# Tracing mutations in a nanobody designed against a GNAT acetyltransferase

The target was a GNAT family acetyltransferase from Aerococcus christensenii.

Target sequence: MRINYSTDLTSSLYGDSLTIRQEVFVKEQGVPFSQEIESEEGCTYFVIYDRVFPCGTARTFPLTSSTLKLQRFAVLKAYRKQSVGQRLIKAILKSATKNGYQELVLDAQTHAIGFYKKFGFEVISEEFLDAGILHRRMRCVLSALPSTSND

Starting nanobody, numbered sequentially along the chain: QVQLQESGGGLVQTGGSLRLSCKASGRDFSRLLMAWSRQAPGKQREFVASIFPSGRYTYYSGSVKGRFTVSRDNAKETVYLQMNDLKPEDSAVYYCAAFILGAKRSSGKKSEYWGRGTQVTVSS

The two are predicted to dock like this:
Amino acid sequence: MRINYSTDLTSSLYGDSLTIRQEVFVKEQGVPFSQEIESEEGCTYFVIYDRVFPCGTARTFPLTSSTLKLQRFAVLKAYRKQSVGQRLIKAILKSATKNGYQELVLDAQTHAIGFYKKFGFEVISEEFLDAGILHRRMRCVLSALPSTSND
Amino acid sequence: QVQLQESGGGLVQTGGSLRLSCKASGRDFSRLLMAWSRQAPGKQREFVASIFPSGRYTYYSGSVKGRFTVSRDNAKETVYLQMNDLKPEDSAVYYCAAFILGAKRSSGKKSEYWGRGTQVTVSS
Repeated sequence: MRINYSTDLTSSLYGDSLTIRQEVFVKEQGVPFSQEIESEEGCTYFVIYDRVFPCGTARTFPLTSSTLKLQRFAVLKAYRKQSVGQRLIKAILKSATKNGYQELVLDAQTHAIGFYKKFGFEVISEEFLDAGILHRRMRCVLSALPSTSND
Repeated sequence: QVQLQESGGGLVQTGGSLRLSCKASGRDFSRLLMAWSRQAPGKQREFVASIFPSGRYTYYSGSVKGRFTVSRDNAKETVYLQMNDLKPEDSAVYYCAAFILGAKRSSGKKSEYWGRGTQVTVSS
């Protein structure tokens, strides 16, 4: 599997990211389309491919020079439980470290908290509602992560 | 500012076809993500289809996939919805929407605009 990224909203990669987001968030989860298509500018978009087929996506947005936010993390249903999400989150953590960020934050749906904990994320907020779904903010301090040698 | 004007709605029999048009004005059309949504009486507005600014990427709700086709003509600043094999459950007011993907977030202004809608009625 291959992971590419872009900041270009006219790119085919961005089109692939948006297609995955619509399938997962709008169709599967019932998020209103106009809420899903928000705050697109200024993000780096990541897509993981199985050969030529886009199967997972996320985007990052710098909150400060040292804090990066992860958003819109989604894996197509057919590709779940195949380490697609794990590969994607590991690549984003590596990219954030290489680009000099000190921490990565995200707002996790409550059912996904256990997944993110495996990668060094810790809960740092109480529960809150966003788009009708319960969330908690999580943070990963990048300097505290051991280097992984797999893949 | 974007203004949207839908046209092409009307009465059609089950199994029939209809083509909706949406003329956009006021902003660079080539930067707009265009979408169609619909609202039947007593129901929430639901997503129908979207089309990327380049026209290369389209997405459809499951209820219309294979029957509806979204397209755009950037020179005419118009998006279309071709509706084939129409069913009574397709009866709704159809709304055109425009989304400005590169709009600055700090402005506080909306990056989305909606038309007034056009009625589609499919008789059984």

All structures and binding effects described here were inferred by computation, not observed in experiments.

## 1. Y to E at position 59

The first variant changed Y to E at position 59, in the binder's CDR2. The tyrosine had packed against Q22 and E23 on a target helix and formed a hydrogen bond with E23.

It seemed from the prediction that this variant bound less strongly than the starting design, which remained the current lead. No reliable binding pose emerged. Glutamate probably gave up the ring's packing while bringing a negative charge close to the target's own at E23.

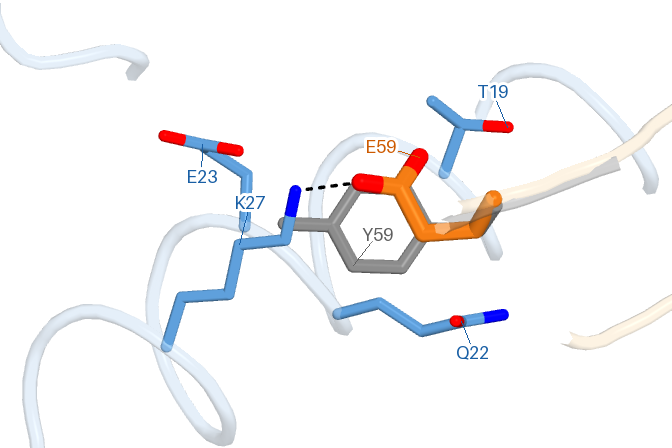
Y to E at binder position 59, with the old side chain in gray, the new one in orange, and target residues T19, Q22, E23 and K27 in blue. Each close-up shows one of several predicted models, with close polar atoms joined by dashes; the text counts only contacts that most of the models share.

## 2. Y to R at position 59

The same binder tyrosine, which lay against the target's Q22 and E23, was next changed from Y to R.

This change decreased the predicted affinity and was dropped. The complex again could not be modelled with confidence. Arginine could in principle have paired with E23, so the loss with both charges suggested that the site valued tyrosine's flat ring and well-placed hydroxyl more than charge.

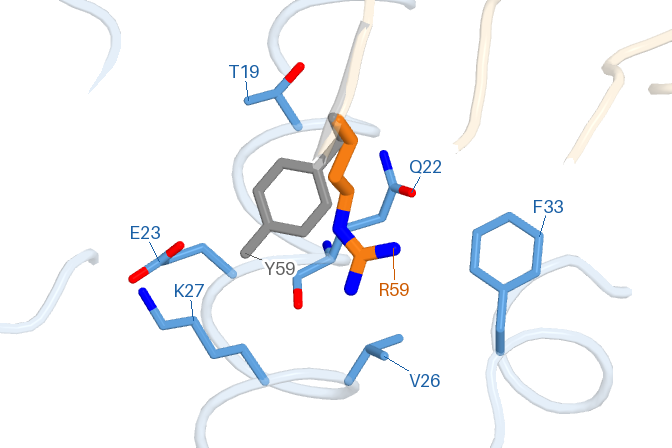
Y to R at binder position 59, overlaid on the earlier design's pose, with target residues T19, Q22, E23, V26, K27 and F33.

## 3. F to Y at position 52 and S to G at position 106

This variant combined F to Y at position 52 in CDR2 with S to G at position 106 in CDR3. The phenylalanine had rested on the target's T10, Y14, G15 and L18, while the serine had no lasting contact.

Together, the mutations neither helped nor hurt computed binding, and they were not kept. Y52 hydrogen-bonded to the target backbone at L9 and S11 and still packed on Y14 and G15, but no longer on T10 or L18. G106 stayed clear of the target, and the binder's R105 lost a hydrogen bond to the target's S39. The gains and losses may have cancelled.

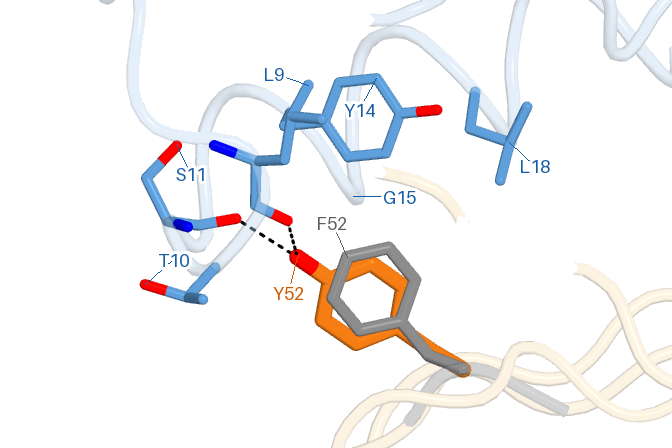
F to Y at binder position 52, with target residues L9, T10, S11, Y14, G15 and L18.

## 4. Y to T at position 59 and L to D at position 101

Here Y to T at position 59 was paired with L to D at position 101 in CDR3. The tyrosine had engaged the target's Q22 and E23, and the leucine had only grazed its L9, Y14, I37, E40 and E41.

With both applied, predicted binding was reduced, and the starting design stayed in place. There was no trustworthy pose to inspect. Threonine may have been too short to stand in for tyrosine, and aspartate may have been repelled by E40 and E41, but their effects could not be separated.

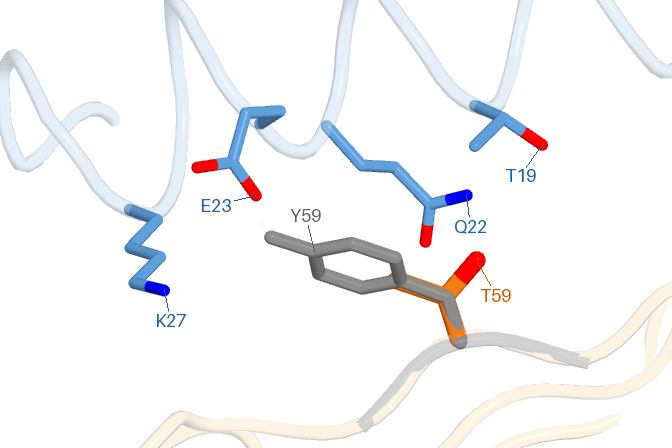
Y to T at binder position 59, overlaid on the earlier design's pose, with target residues T19, Q22, E23 and K27.

## 5. F to N at position 52 and S to G at position 106

F to N at position 52 was tried alongside S to G at position 106. Of the two original residues, only the phenylalanine had steady contacts, with the target's T10, Y14, G15 and L18.

The variant appeared in the modelling to bind less strongly than the current lead and was discarded. Its placement on the target was uncertain. Since G106 had been tolerated alongside Y52, asparagine was the likelier cause, perhaps because its polar amide sat poorly against Y14 and L18.

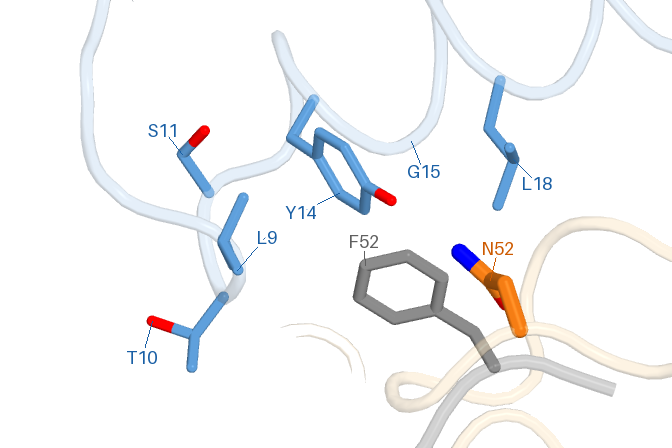
F to N at binder position 52, with target residues L9, T10, S11, Y14, G15 and L18.

## 6. F to S at position 99

In CDR3, F to S at position 99 replaced a ring that had packed against the target's F33, S34 and I37.

The change lowered the expected affinity and was not carried forward. No dependable pose was found. A small, polar serine probably could not cover the nonpolar surface that F33 and I37 presented.

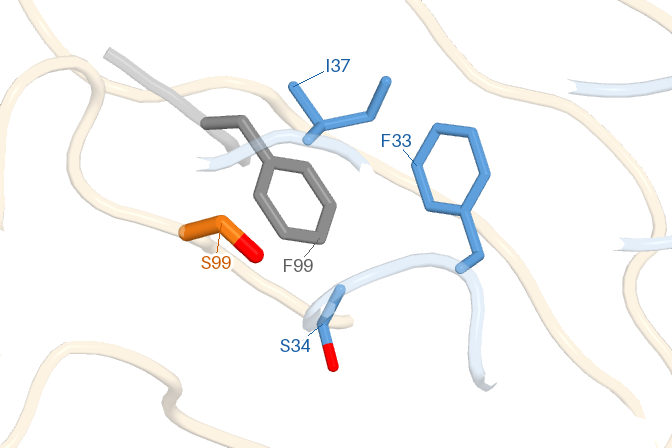
F to S at binder position 99, with target residues F33, S34 and I37.

## 7. Y to A at position 57

Y to A at position 57 altered a CDR2 residue that had packed on the target's S12 and G15 and hydrogen-bonded to the backbone of S12.

This mutation hurt predicted binding, so the tyrosine stayed. The variant had no convincing pose. Glycine leaves a flat spot on a helix where a ring can lie, and alanine presumably lacked both the reach to cover G15 and a group to bond with S12.

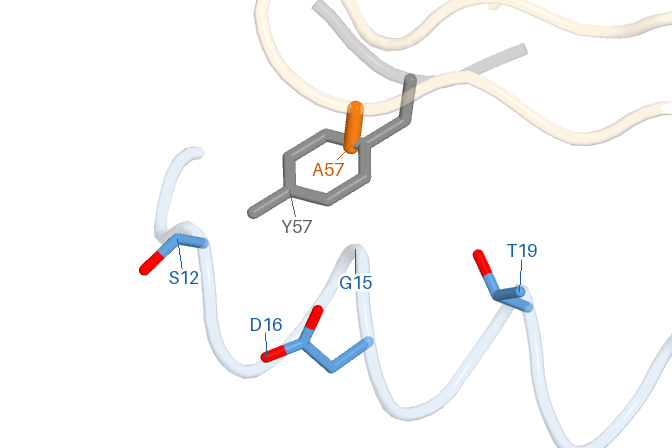
Y to A at binder position 57, with target residues S12, G15, D16 and T19.

## 8. I to N at position 100

The next mutation was I to N at position 100, a CDR3 residue with no persistent contact with the target.

With N100 in place, predicted binding was greatly enhanced, and this variant became the current lead. The asparagine made no steady contact either, so the contacts did not explain the gain. An effect on the shape of CDR3 was possible but unproven.

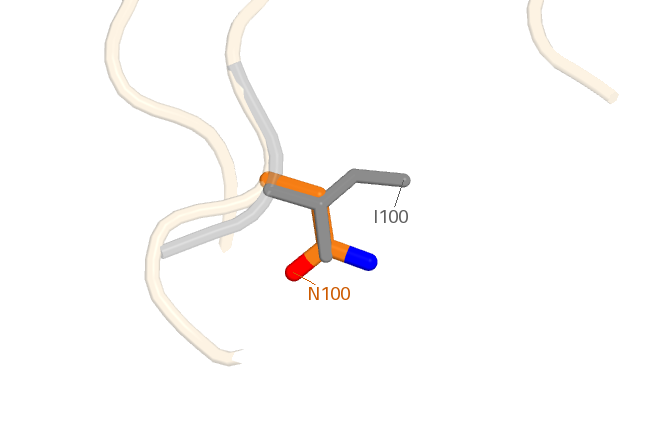
I to N at binder position 100, with no target residue near enough to be drawn.

## 9. F to Y at position 99 and A to W at position 103

On the lead carrying N100, F to Y at position 99 was combined with A to W at position 103, also in CDR3. The phenylalanine had packed on the target's F33, S34 and I37, and the alanine had just brushed E41.

This variant was predicted to bind less strongly than the current lead and was set aside. Y99 kept the old packing and added a hydrogen bond to S34, while W103 still hardly reached E41. The binder's K104 now packed on E41, but its R105 lost packing on the target's S39 and F61 and moved away from the target's R59. A shift in the loop may have outweighed the new contacts, though neither mutation could be blamed alone.

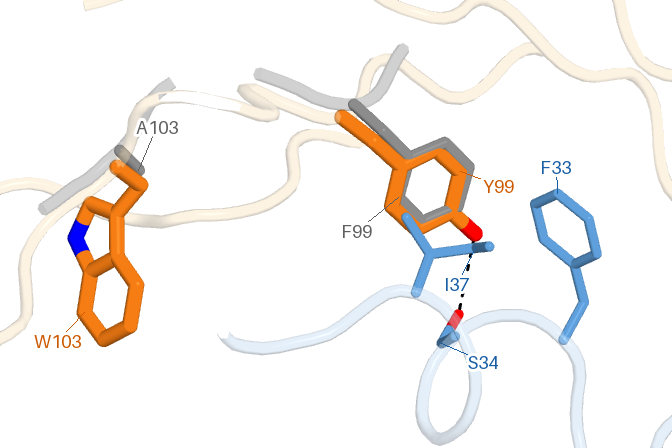
The variant with F to Y at binder position 99 and A to W at position 103, near target residues F33, S34 and I37.

## 10. R to W at position 105

R to W at position 105 changed a CDR3 arginine that had hydrogen-bonded to the side chain and backbone of the target's S39. It had also packed on S39 and F61, close to the like charge of the target's R59.

The change decreased the modelled affinity, and arginine was retained. Tryptophan made only glancing contact with S39 and F61. Removing the charge repulsion apparently did not make up for losing a long, flexible hydrogen-bond donor.

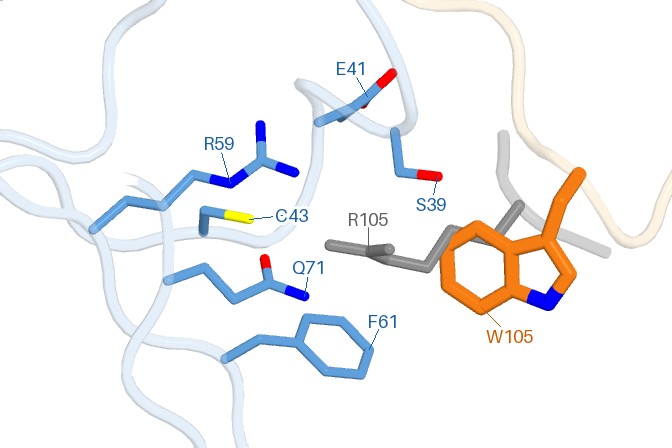
R to W at binder position 105, with target residues S39, E41, C43, R59, F61 and Q71.

## 11. S to I at position 50

In CDR2, S to I at position 50 replaced a serine that had hydrogen-bonded to the target's Q22 and packed against its F33.

This mutation badly hurt computed binding and was rejected. The binder could not be placed with confidence. Isoleucine has no hydroxyl to offer Q22, and its branched side chain probably crowded the space beside F33.

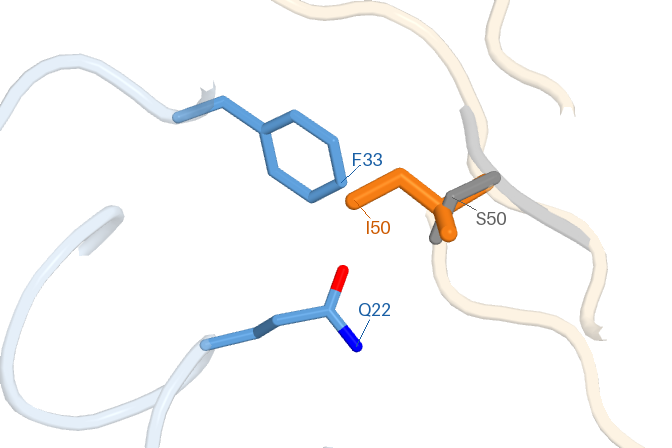
S to I at binder position 50, overlaid on the earlier design's pose, with target residues Q22 and F33.

## 12. F to Y at position 99 and E to W at position 112

This variant paired F to Y at position 99 with E to W at position 112, later in CDR3. The phenylalanine had covered the target's F33, S34 and I37, whereas the glutamate had only skimmed S34.

With the pair applied, predicted binding was strongly enhanced, and the variant became the current lead, carrying Y99, N100 and W112. W112 took over the packing on F33, S34 and I37 and hydrogen-bonded to the backbone of S34 and I37. Y99 now lay against I37, E38 and E40, with hydrogen bonds to the backbone of S39 and E40. The binder's L101 gained packing on the target's L9 and Y14, and its L33 on I37, while L33 and S50 lost their packing on the target's F33.

The two rings seemed to share the work, one covering the nonpolar patch and the other reaching the adjacent loop. Y99 had not made those backbone bonds when paired with W103, which hinted at cooperation, but neither mutation was tested alone.

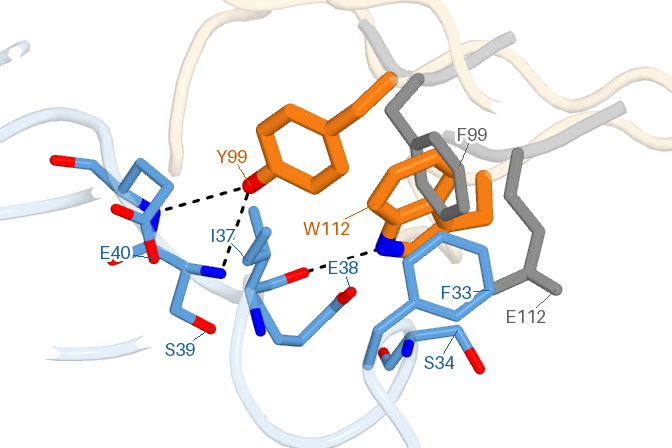
F to Y at binder position 99 and E to W at position 112, with target residues F33, S34, I37, E38, S39 and E40.

## 13. P to W at position 53

P to W at position 53 changed a CDR2 proline that had made no regular contact with the target.

The model suggested weaker binding than the current lead, so the proline stayed. W53 packed on the target's T10, but the binder's F52 lost its packing on G15, and L101 lost its packing on E40. Exchanging a rigid proline for a bulky ring may have unsettled more than the new contact was worth.

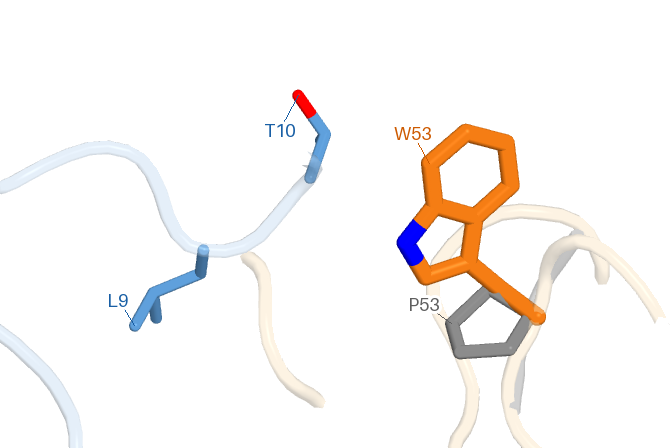
P to W at binder position 53, with target residues L9 and T10.

## 14. A to K at position 103

A to K at position 103 lengthened a CDR3 side chain that had been only in light contact with the target's E41.

The change left the predicted affinity about the same and was not adopted. K103 packed on E41 and formed a salt bridge with it. The binder's S111 also gained a hydrogen bond to the target's E38, and R105 was no longer close to the target's R59. These apparent gains did not explain the flat result, although a salt bridge exposed to water often contributes little.

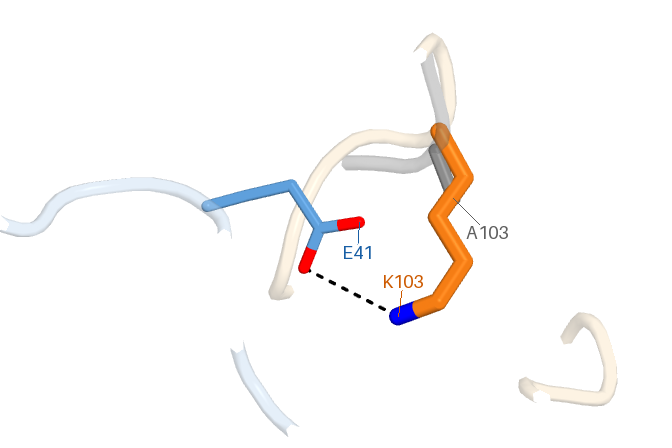
A to K at binder position 103, with target residue E41.

## 15. F to S at position 52

F to S at position 52 was made on its own, at the ring that lay on the target's T10, Y14, G15 and L18.

It neither helped nor hurt modelled binding, and the current lead stood. S52 had no steady contact. The binder's S50 regained packing on the target's F33, while its W114 lost packing there. The ring thus seemed dispensable in this lead. The earlier loss with asparagine may have reflected its larger polar group or the different CDR3 of that design.

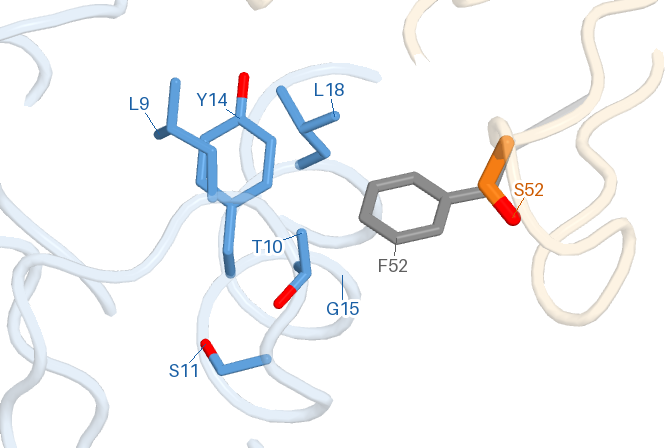
F to S at binder position 52, with target residues L9, T10, S11, Y14, G15 and L18.

## 16. Y to S at position 57

Y to S at position 57 replaced a tyrosine that, in the current lead, packed on the target's S12, G15 and D16 and hydrogen-bonded to D16 and the backbone of S12.

With serine there, expected binding was reduced, and the mutation was dropped. S57 had no lasting contact, and the binder's R105 lost packing on the target's E41. As with alanine, the side chain was probably too short, and a hydroxyl was of little use without the ring to carry it to the helix.

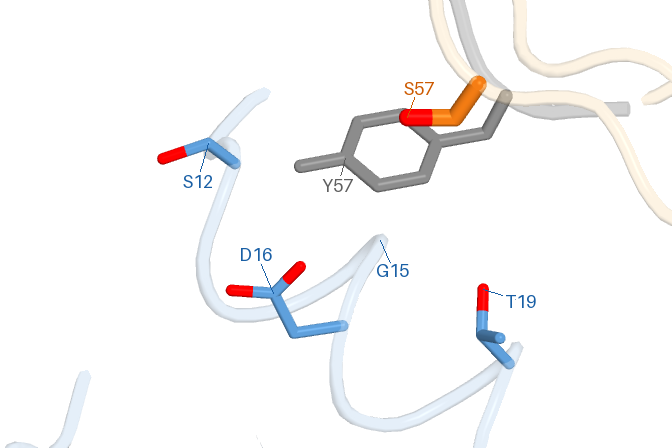
Y to S at binder position 57, with target residues S12, G15, D16 and T19.

## 17. F to L at position 52

F to L at position 52 put an aliphatic side chain in place of the ring that contacted the target's T10, Y14, G15 and L18.

This variant was predicted to bind more strongly than the current lead and replaced it. L52 packed only on Y14 and L18. The binder's S50 regained packing on the target's F33, while R105 lost packing on E41 and W114 on F33. Leucine may have fitted more comfortably than either aromatic ring while keeping nonpolar contact that serine, and presumably asparagine, could not supply.

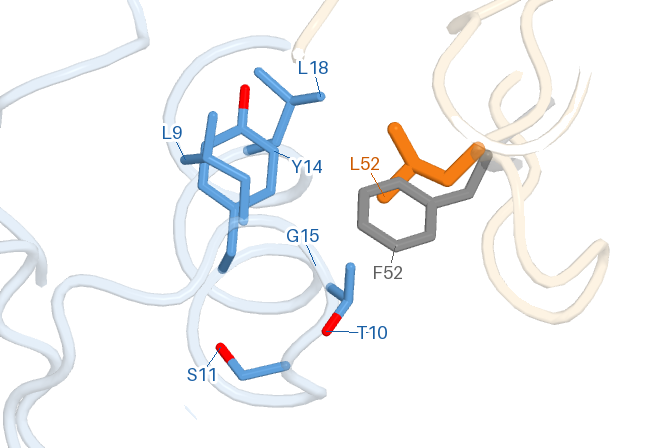
F to L at binder position 52, with target residues L9, T10, S11, Y14, G15 and L18.

## The final design

The best design overall carried F to L at position 52, F to Y at position 99, I to N at position 100 and E to W at position 112. It was predicted to bind far better than the starting nanobody, with a confidently modelled interface.

Final sequence: QVQLQESGGGLVQTGGSLRLSCKASGRDFSRLLMAWSRQAPGKQREFVASILPSGRYTYYSGSVKGRFTVSRDNAKETVYLQMNDLKPEDSAVYYCAAYNLGAKRSSGKKSWYWGRGTQVTVSS

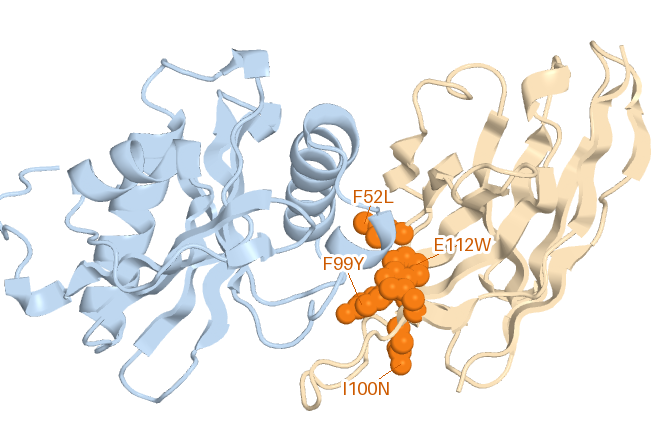
The whole final complex, with the target in pale blue, the binder in pale orange, and the side chains that differ from the start as orange spheres.

## What the predictions favored for this target

At the target's F33 and I37, the predictions favored broad nonpolar cover, supplied by the binder's L33, A35, F47 and W112. They favored W112 and Y99 as a pair, with rings that packed while also hydrogen-bonding to target backbone at S34, I37, S39 and E40. Arginine at binder position 105 was preferred to tryptophan beside the target's S39 and F61, despite the nearby like charge. N100 was strongly favored for reasons the contacts did not reveal.

Along the target's helical surface from S12 to E23, the predictions favored tyrosines at binder positions 57 and 59 and a small hydrogen-bonding serine at 50. A medium-sized nonpolar leucine did best at 52, against the target's Y14 and L18, and the binder's L101 added packing on L9, Y14 and E40.

The predictions argued against short side chains at binder position 57, charges at 59, isoleucine at 50, tryptophan at 53 and serine at 99. Asparagine at 52, threonine at 59, aspartate at 101 and tryptophan at 103 were also suspect, though each was tried only with another mutation. Extra contacts alone, even a salt bridge to the target's E41, did not ensure better predicted binding.